Target, a J domain-containing protein from Nitrospirota (possibly a single domain of it): MSSPTANTEEPVAQALELFNLTLPLNSTTLHQRYQELLVTWHPHRYANLTNNPTKYMQMYKKAEAMTKDVQAAYKLLKEYLEHHGHAPS

Starting minibinder, 83 residues: MSAEERLRRRFERFKRFLISGGVFDAEEMKEKGASERRRLAAAKRFLRNIKRAARAEGEPELADLLTESEIREIAEEIVRRAQ

Structure prediction before any mutation:
Amino acid sequence: MSSPTANTEEPVAQALELFNLTLPLNSTTLHQRYQELLVTWHPHRYANLTNNPTKYMQMYKKAEAMTKDVQAAYKLLKEYLEHHGHAPS
Amino acid sequence: MSAEERLRRRFERFKRFLISGGVFDAEEMKEKGASERRRLAAAKRFLRNIKRAARAEGEPELADLLTESEIREIAEEIVRRAQ
């Protein structure tokens, strides 16, 4: 379920899984993947569901949760890169 | 940040989501010749349906914030953007 290592490494492993990335990381690939995930959950993706209010509301909640998770994971992975001696570029 | 402020910011993001869907519908209606009055009424109906759905989907705080005054303002913005 989670990484067998310290708490810091467990959240990093979960963030890598969300981004579908593996170590070693580089800043360029991380940023590209982040932008892709933000596009995936952009509200315009669901605009055609307005005739089904229940589904529209369900997709709003899912998109909100996923965007929050993507943003938090991105922050974690950027911090990981900086703390583990990998130069950004 | 307080729970109240967090809910208010969440509501602002929710409104942007509703505007996106509403504008898509209003643009399609305009292309098919629907009057401004008809597009405005449809936008309000959409938002009232969303208010009910939000309550049913476990978001009563968002539904409560989506008052008739807010529905009118959002519906007017939807129609304005689709012109």
């Amino acid at each position: 379920m989670s990484s067998p290592t310290a708490n810091t490494e467990e959240p990093v492993a979960q963030a890598l899984e969300l981004f579908n990335l593996t170590l070693p990381l580089n800043s360029t690939t991380l940023h590209q993947r982040y932008q892709e995930l933000l596009v995936t959950w952009h509200p315009h993706r669901y605009a055609n569901l307005t005739n089904n209010p229940t589904k529209y509301m369900q997709m709003y909640k899912k998109a909100e949760a996923m965007t929050k998770d993507v943003q938090a994971a991105y922050k974690l992975l950027k911090e990981y890169l900086e703390h583990h001696g990998h130069a950004p570029s | 940040m307080s729970a109240e402020e967090r809910l208010r910011r969440r509501f602002e993001r929710f409104k942007r989501f509703l505007i996106s869907g509403g504008v898509f519908d209003a643009e399609e209606m305009k292309e098919k010749g629907a009057s401004e009055r008809r597009r405005l009424a449809a936008a309000k109906r959409f938002l009232r349906n969303i208010k009910r759905a939000a309550r049913a989907e476990g978001e009563p705080e968002l539904a409560d914030l989506l008052t008739e005054s807010e529905i009118r303002e959002i519906a007017e913005e939807i129609v304005r953007r689709a012109q």

The site runs from a target loop, P43 to Y46, onto a helical surface bearing A47, T50, P53, Y56, M57 and Y60, along with the charged K61 and E64. The binder meets it mainly with its first two helices. All structures and outcomes here reflect a model's reading of the interface; none is measured. Each candidate makes swaps in the reference, the best binder so far.

## Candidate 1: positions 18 and 50

What happens with L18->Q and I50->V?

Prediction: The candidate underperforms badly in silico. Binder L18 and I50 meet target Y56 from different helices, and I50 also touches target P53. With a polar amide at one position and a shorter side chain at the other, the model finds no reliable placement, perhaps because the tyrosine loses nonpolar cover.

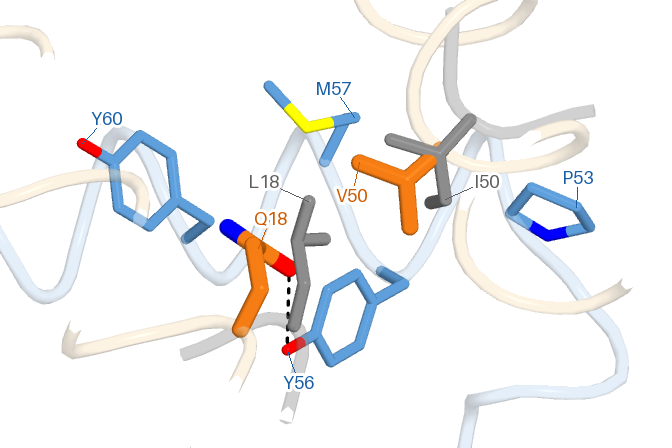
I50->V and L18->Q near target P53, Y56, M57 and Y60, with old side chains gray, new ones orange and target residues blue. Only one of the repeated predictions is pictured each time, with dashes for its possible hydrogen bonds; the discussion ignores those that don't recur across predictions.

## Candidate 2: positions 14, 24 and 46

How do F14->E, F24->L and F46->Y fare?

Prediction: Binding is far less likely, by the model, and the pose is uncertain. In the reference, F14 lies against target M57 and Y60, F24 against target A47 and N48, and F46 against target T50 and Y56. Burying glutamate's charge could be costly, though no swap is tested alone.

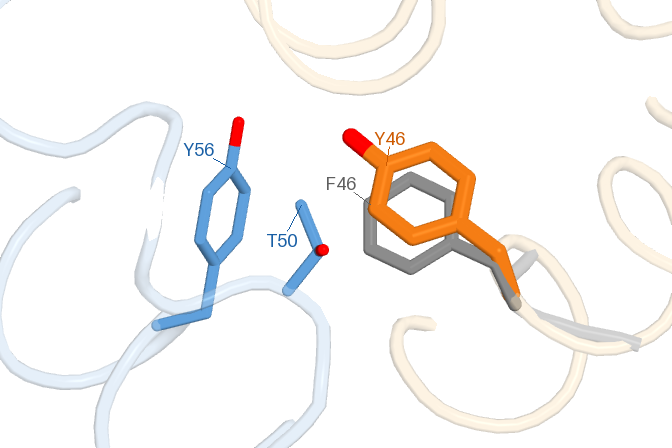
F46->Y, overlaid on the earlier pose, beside target T50 and Y56.

## Candidate 3: positions 14 and 54

What about F14->Y with A54->M?

Prediction: The pair is expected to reduce affinity sharply. Both original residues touch target M57, and both swaps add bulk: a hydroxyl on the ring, and a long chain for a methyl group. Crowding is plausible, but the complex is too uncertain to show it.

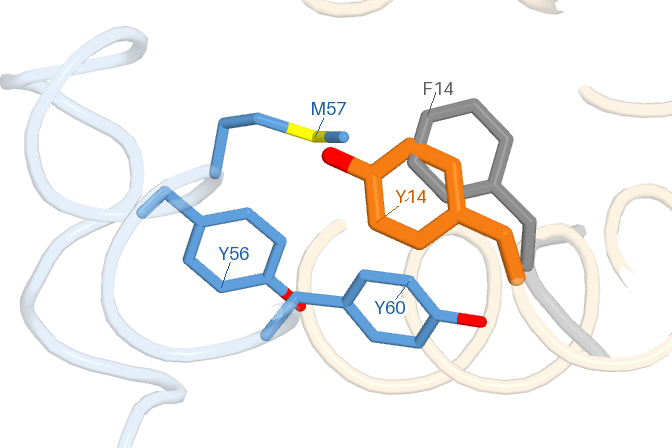
F14->Y beside target Y56, M57 and Y60.

## Candidate 4: positions 10, 14 and 17

What follows from R10->E, F14->L and F17->E?

Prediction: These swaps are predicted to be severely damaging, leaving no dependable pose. Binder R10 forms a salt bridge with target E64, which glutamate would tend to repel. Binder F17 nestles among target P43, Y46, Y56 and Y60, likely poor surroundings for a charge, while leucine removes the neighbouring ring at 14.

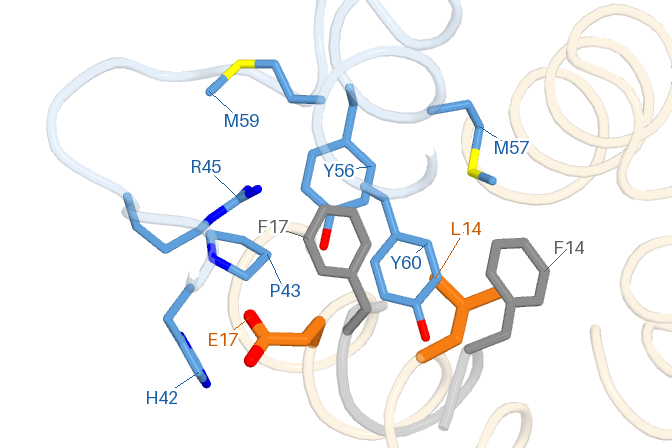
F17->E and F14->L near target P43, Y56, M57 and Y60.

## Candidate 5: positions 14 and 20

Where do F14->M and S20->Y lead?

Prediction: The candidate underperforms in silico, and its placement is unresolved. Flexible methionine replaces the ring against target M57 and Y60. Bulky tyrosine replaces a serine that only grazes target P43, H44 and A47. Either could disturb the fit.

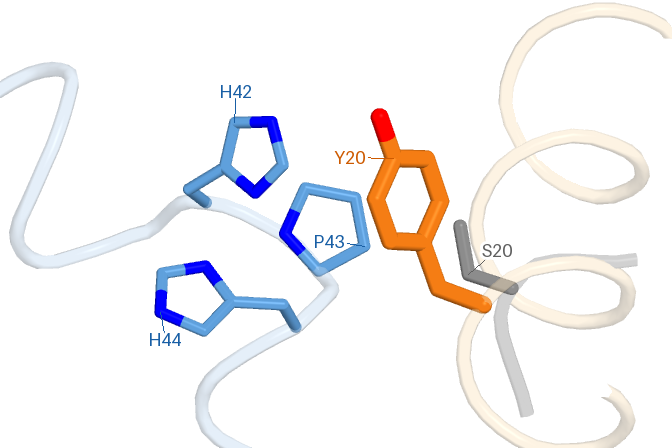
S20->Y beside target H42, P43 and H44.

## Candidate 6: positions 24 and 46

What is the effect of F24->L and F46->M?

Prediction: The pair is predicted to be tolerated, with no clear gain, so the reference stays. Binder L24 keeps target A47 but loses N48, and binder M46 keeps target T50 but loses Y56. The backbone hydrogen bond from binder G21 to target Y56 also goes. Neither ring appears essential.

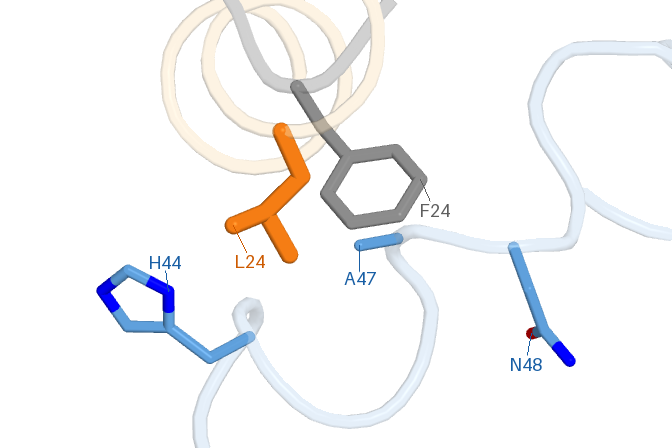
F24->L beside target H44, A47 and N48.

## Candidate 7: positions 17, 21 and 53

How does the binder respond to F17->W, G21->I and A53->H?

Prediction: It is much less likely to bind, by the model. In the reference, the backbones of F17 and G21 hydrogen-bond to target Y56, and A53 rests on target P53. All three replacements are larger and may prevent such a close approach; no convincing complex emerges.

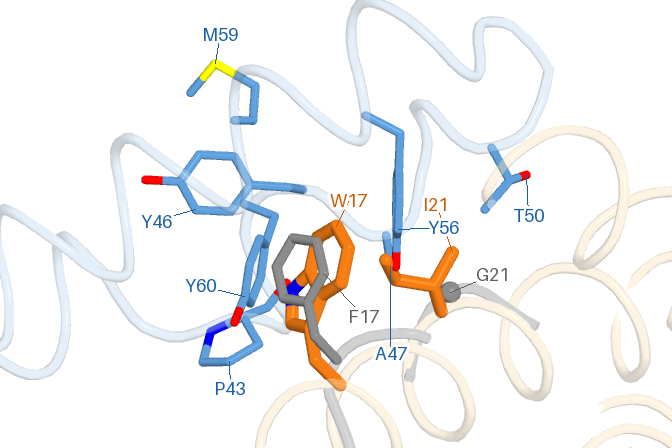
F17->W and G21->I, overlaid on the earlier pose, near target P43, Y46, A47, Y56 and Y60.

## Candidate 8: positions 13, 50 and 59

What do R13->M, I50->T and E59->A do?

Prediction: They are expected to reduce affinity. Binder R13 only brushes target E64, but binder E59 has a salt bridge to target K61 that alanine cannot make. Threonine would bring a hydroxyl into the nonpolar contact with target P53 and Y56. Without a trustworthy pose, the cause stays open.

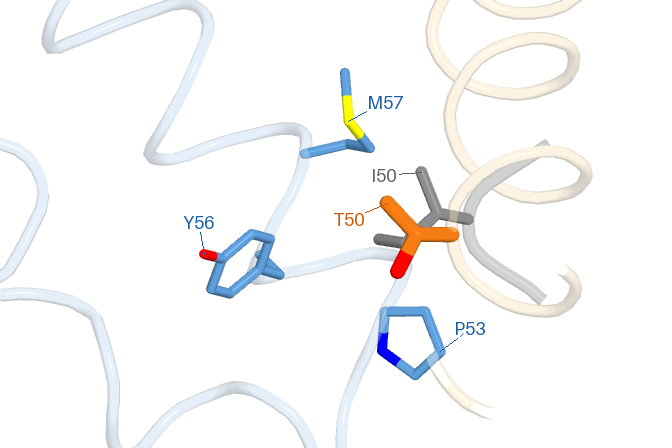
I50->T beside target P53, Y56 and M57.

## Candidate 9: positions 22 and 50

What happens with G22->F and I50->M?

Prediction: The candidate outperforms in silico and becomes the reference. Binder M50 retains target P53 and Y56 and also reaches M57, suggesting that a longer, flexible nonpolar chain suits this patch. Binder F22, like the glycine, only skims target T50, though its contribution cannot be separated. The salt bridge with target E64 passes from binder R10 to R13.

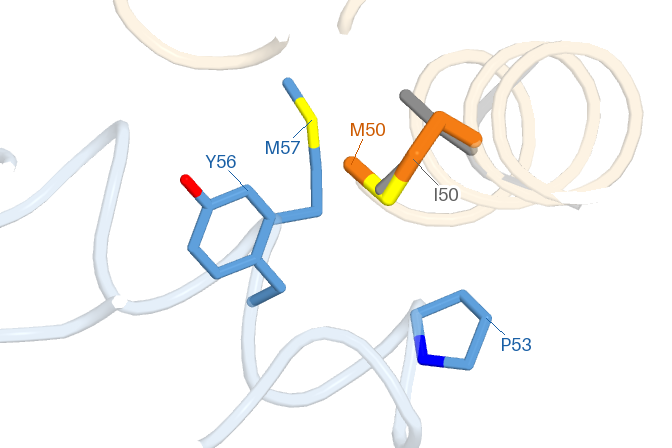
I50->M beside target P53, Y56 and M57.

## Candidate 10: positions 13, 17 and 21

How do R13->G, F17->S and G21->N fare?

Prediction: Together they are predicted to be advantageous, and all are carried forward. Binder S17 gives up the ring's packing against target Y46 and Y56, but still touches P43 and Y60 and adds a hydrogen bond to Y56. Binder N21 lies against target A47 and hydrogen-bonds to Y56 and the P43 backbone. Small polar groups seem to repay the lost ring by satisfying the target's own polar atoms. As R13 goes, binder R10 regains the salt bridge to target E64.

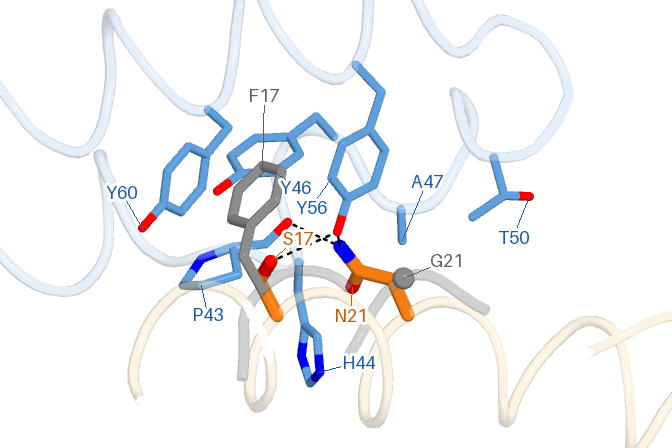
F17->S and G21->N among target P43, Y46, A47, Y56 and Y60.

## Candidate 11: positions 21, 53 and 54

What about N21->F, A53->W and A54->I?

Prediction: A steep drop in affinity is expected, and the model cannot settle on a pose. Phenylalanine cannot reproduce asparagine's side-chain hydrogen bonds to the target. The two binder alanines sit directly against target P53 and M57, where larger groups may not fit.

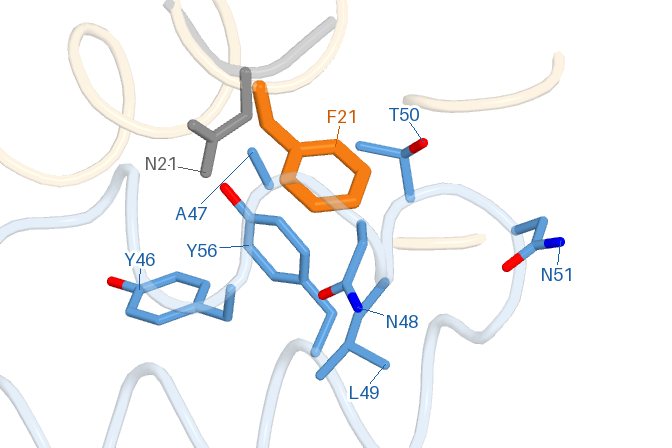
N21->F, overlaid on the earlier pose, near target Y46, A47, T50 and Y56.

## Candidate 12: positions 17 and 57

What follows from S17->L and E57->T?

Prediction: The candidate underperforms by a wide margin in silico. Binder T57 preserves the contacts with target M57 and K61. Binder L17 still touches target P43 and Y60 but no longer hydrogen-bonds to Y56, and binder N21 loses its bond to the target P43 backbone. This points to a disrupted polar network as the likelier cause.

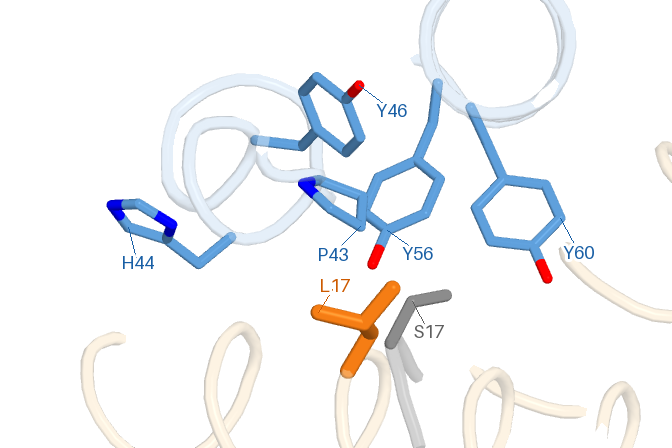
S17->L among target P43, Y56 and Y60.

## Candidate 13: positions 24 and 25

Where do F24->I and D25->V lead?

Prediction: They are expected to enhance affinity, and both enter the reference. Binder I24 keeps target A47 while releasing H44. Binder V25 trades a hydrogen bond to target T50 for packing, which may suit threonine's methyl group. Nearby, binder S17 gains a hydrogen bond to the target P43 backbone, and the binder L18 backbone gains one to target Y56, hinting that the first helix seats more closely.

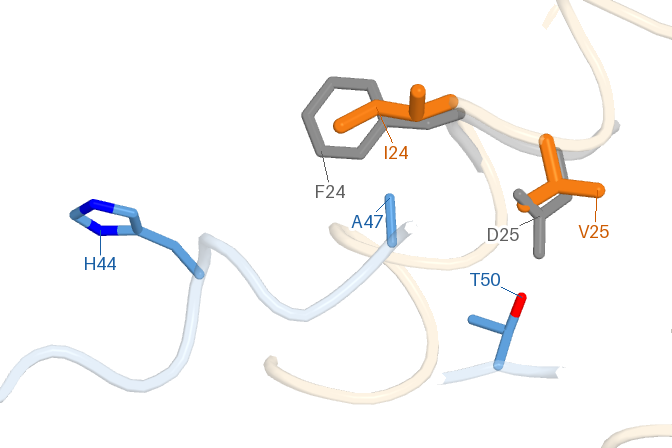
F24->I and D25->V beside target H44, A47 and T50.

## Candidate 14: positions 17 and 21

What is the effect of S17->F and N21->T?

Prediction: The pair is predicted to be strongly damaging. The restored ring packs broadly, against target P43, Y46, Y56, Y60 and A63, but serine's side-chain hydrogen bonds vanish. Binder T21 still bonds to target Y56, yet no longer to the backbone of P43, Y46 or A47. Extra packing apparently cannot replace that network.

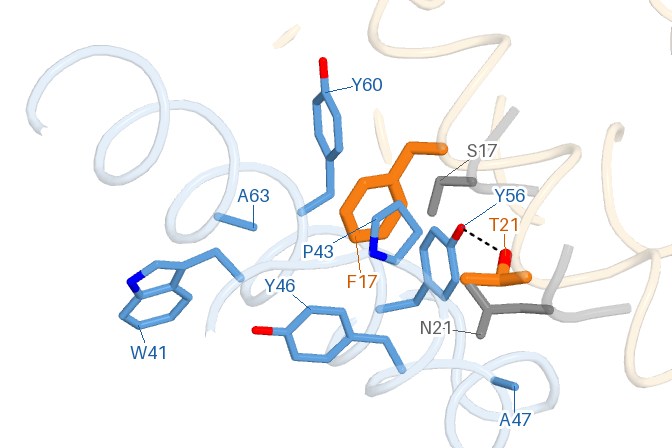
N21->T and S17->F among target P43, Y46, A47, Y56, Y60 and A63.

## Candidate 15: positions 50 and 54

How does the binder respond to M50->S and A54->L?

Prediction: By the model, it is far less likely to bind. Serine hardly reaches the target patch of P53, Y56 and M57 that methionine covers. Binder L54 still touches target M57, but binder E57 and E59 lose that contact. Added bulk at 54 does not seem to fill the gap at 50.

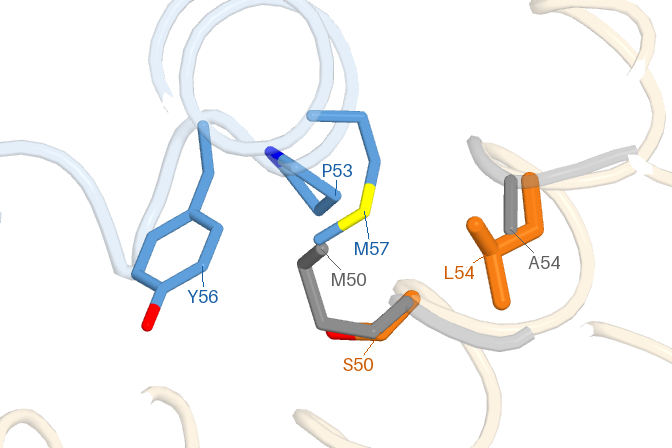
M50->S and A54->L beside target P53, Y56 and M57.

## Candidate 16: positions 21, 25 and 69

What do N21->D, V25->A and S69->E do?

Prediction: Lower affinity is expected. Binder D21 keeps hydrogen bonds to target Y56 and the A47 backbone but loses those to the P43 and Y46 backbones, plausibly because aspartate lacks asparagine's donor group. Binder A25 scarcely reaches target T50, and position 69 has no stable target contact either way.

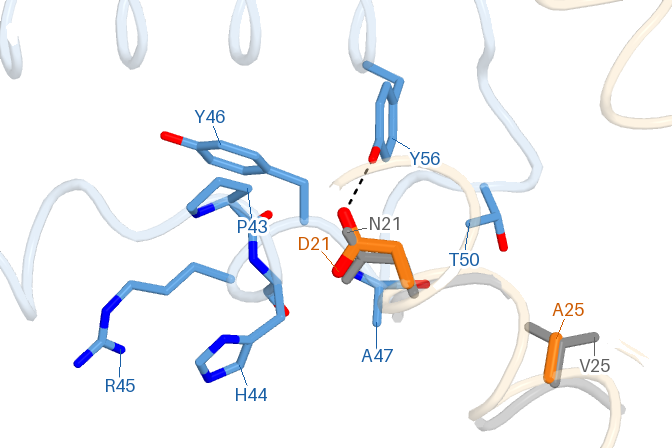
N21->D and V25->A near target P43, Y46, A47, T50 and Y56.

## Candidate 17: positions 14 and 24

What happens with F14->M and I24->D?

Prediction: This candidate underperforms in silico. Binder M14 keeps the ring's partners, target M57 and Y60, whereas binder D24 loses target A47, whose methyl group offers a charge little. Binder L18 and F46 also each lose an interaction with target Y56. Either swap may contribute.

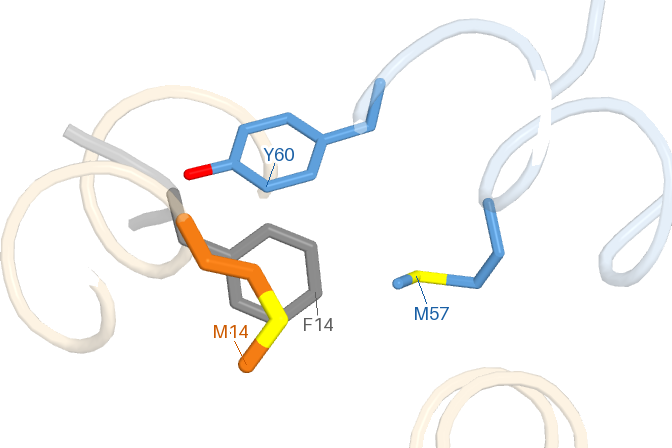
F14->M beside target M57 and Y60.

## Candidate 18: positions 10 and 17

How do R10->H and S17->M fare?

Prediction: They are predicted to be highly damaging, with no credible pose. Histidine, shorter and mostly neutral, is a poor substitute in the salt bridge with target E64. Methionine lacks the hydroxyl that links binder S17 to target P43 and Y56. Both losses could matter.

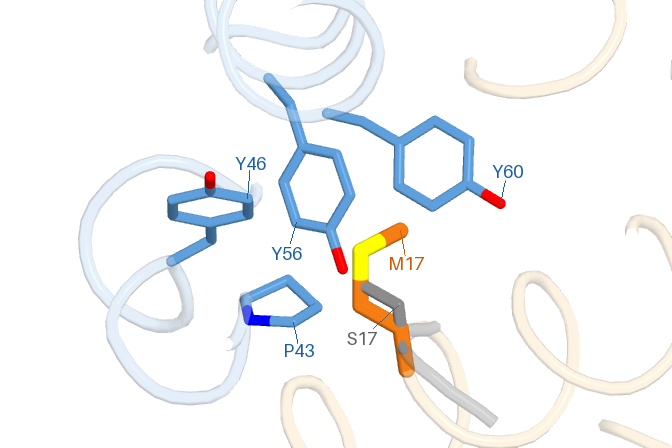
S17->M among target P43, Y46, Y56 and Y60.

## What does this target want from a binder?

Candidate 13 is the best overall and far outperforms the start in silico. It carries R13->G, F17->S, G21->N, G22->F, F24->I, D25->V and I50->M.

Its sequence: MSAEERLRRRFEGFKRSLISNFVIVAEEMKEKGASERRRLAAAKRFLRNMKRAARAEGEPELADLLTESEIREIAEEIVRRAQ

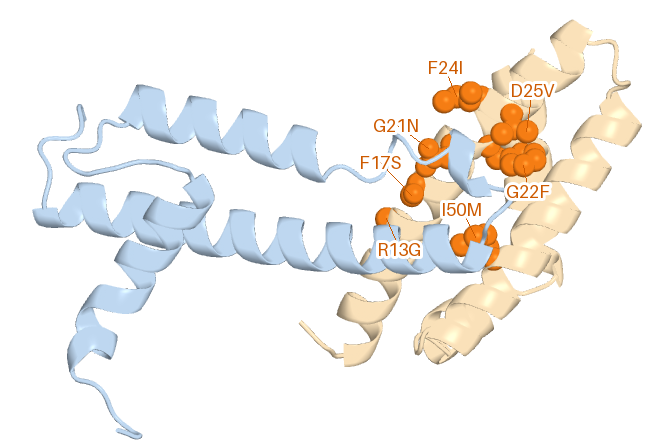
The final complex, target pale blue and binder pale orange, with side chains that differ from the start as orange spheres.

The predictions favor a compact polar centre: binder S17 and N21, hydrogen-bonding to target Y56 and the backbone around P43 to A47. Around it they favor nonpolar packing, with binder F14 on target M57 and Y60, L18 on target Y56, I24 on target A47, F22 and V25 on target T50, and M50 across target P53, Y56 and M57. At the edge, binder R10 and E59 pair with target E64 and K61. Binder positions 24 and 46 appear to allow some nonpolar variety.

Because the swaps come in groups, the cautions are inferences. The predictions favor keeping phenylalanine at binder position 14 and alanine at 53 and 54, and avoiding short or polar side chains at 50 and negative charge at 17, 21 or 24. Once the serine and asparagine pair is in place, they favor keeping bulky nonpolar groups out of both positions.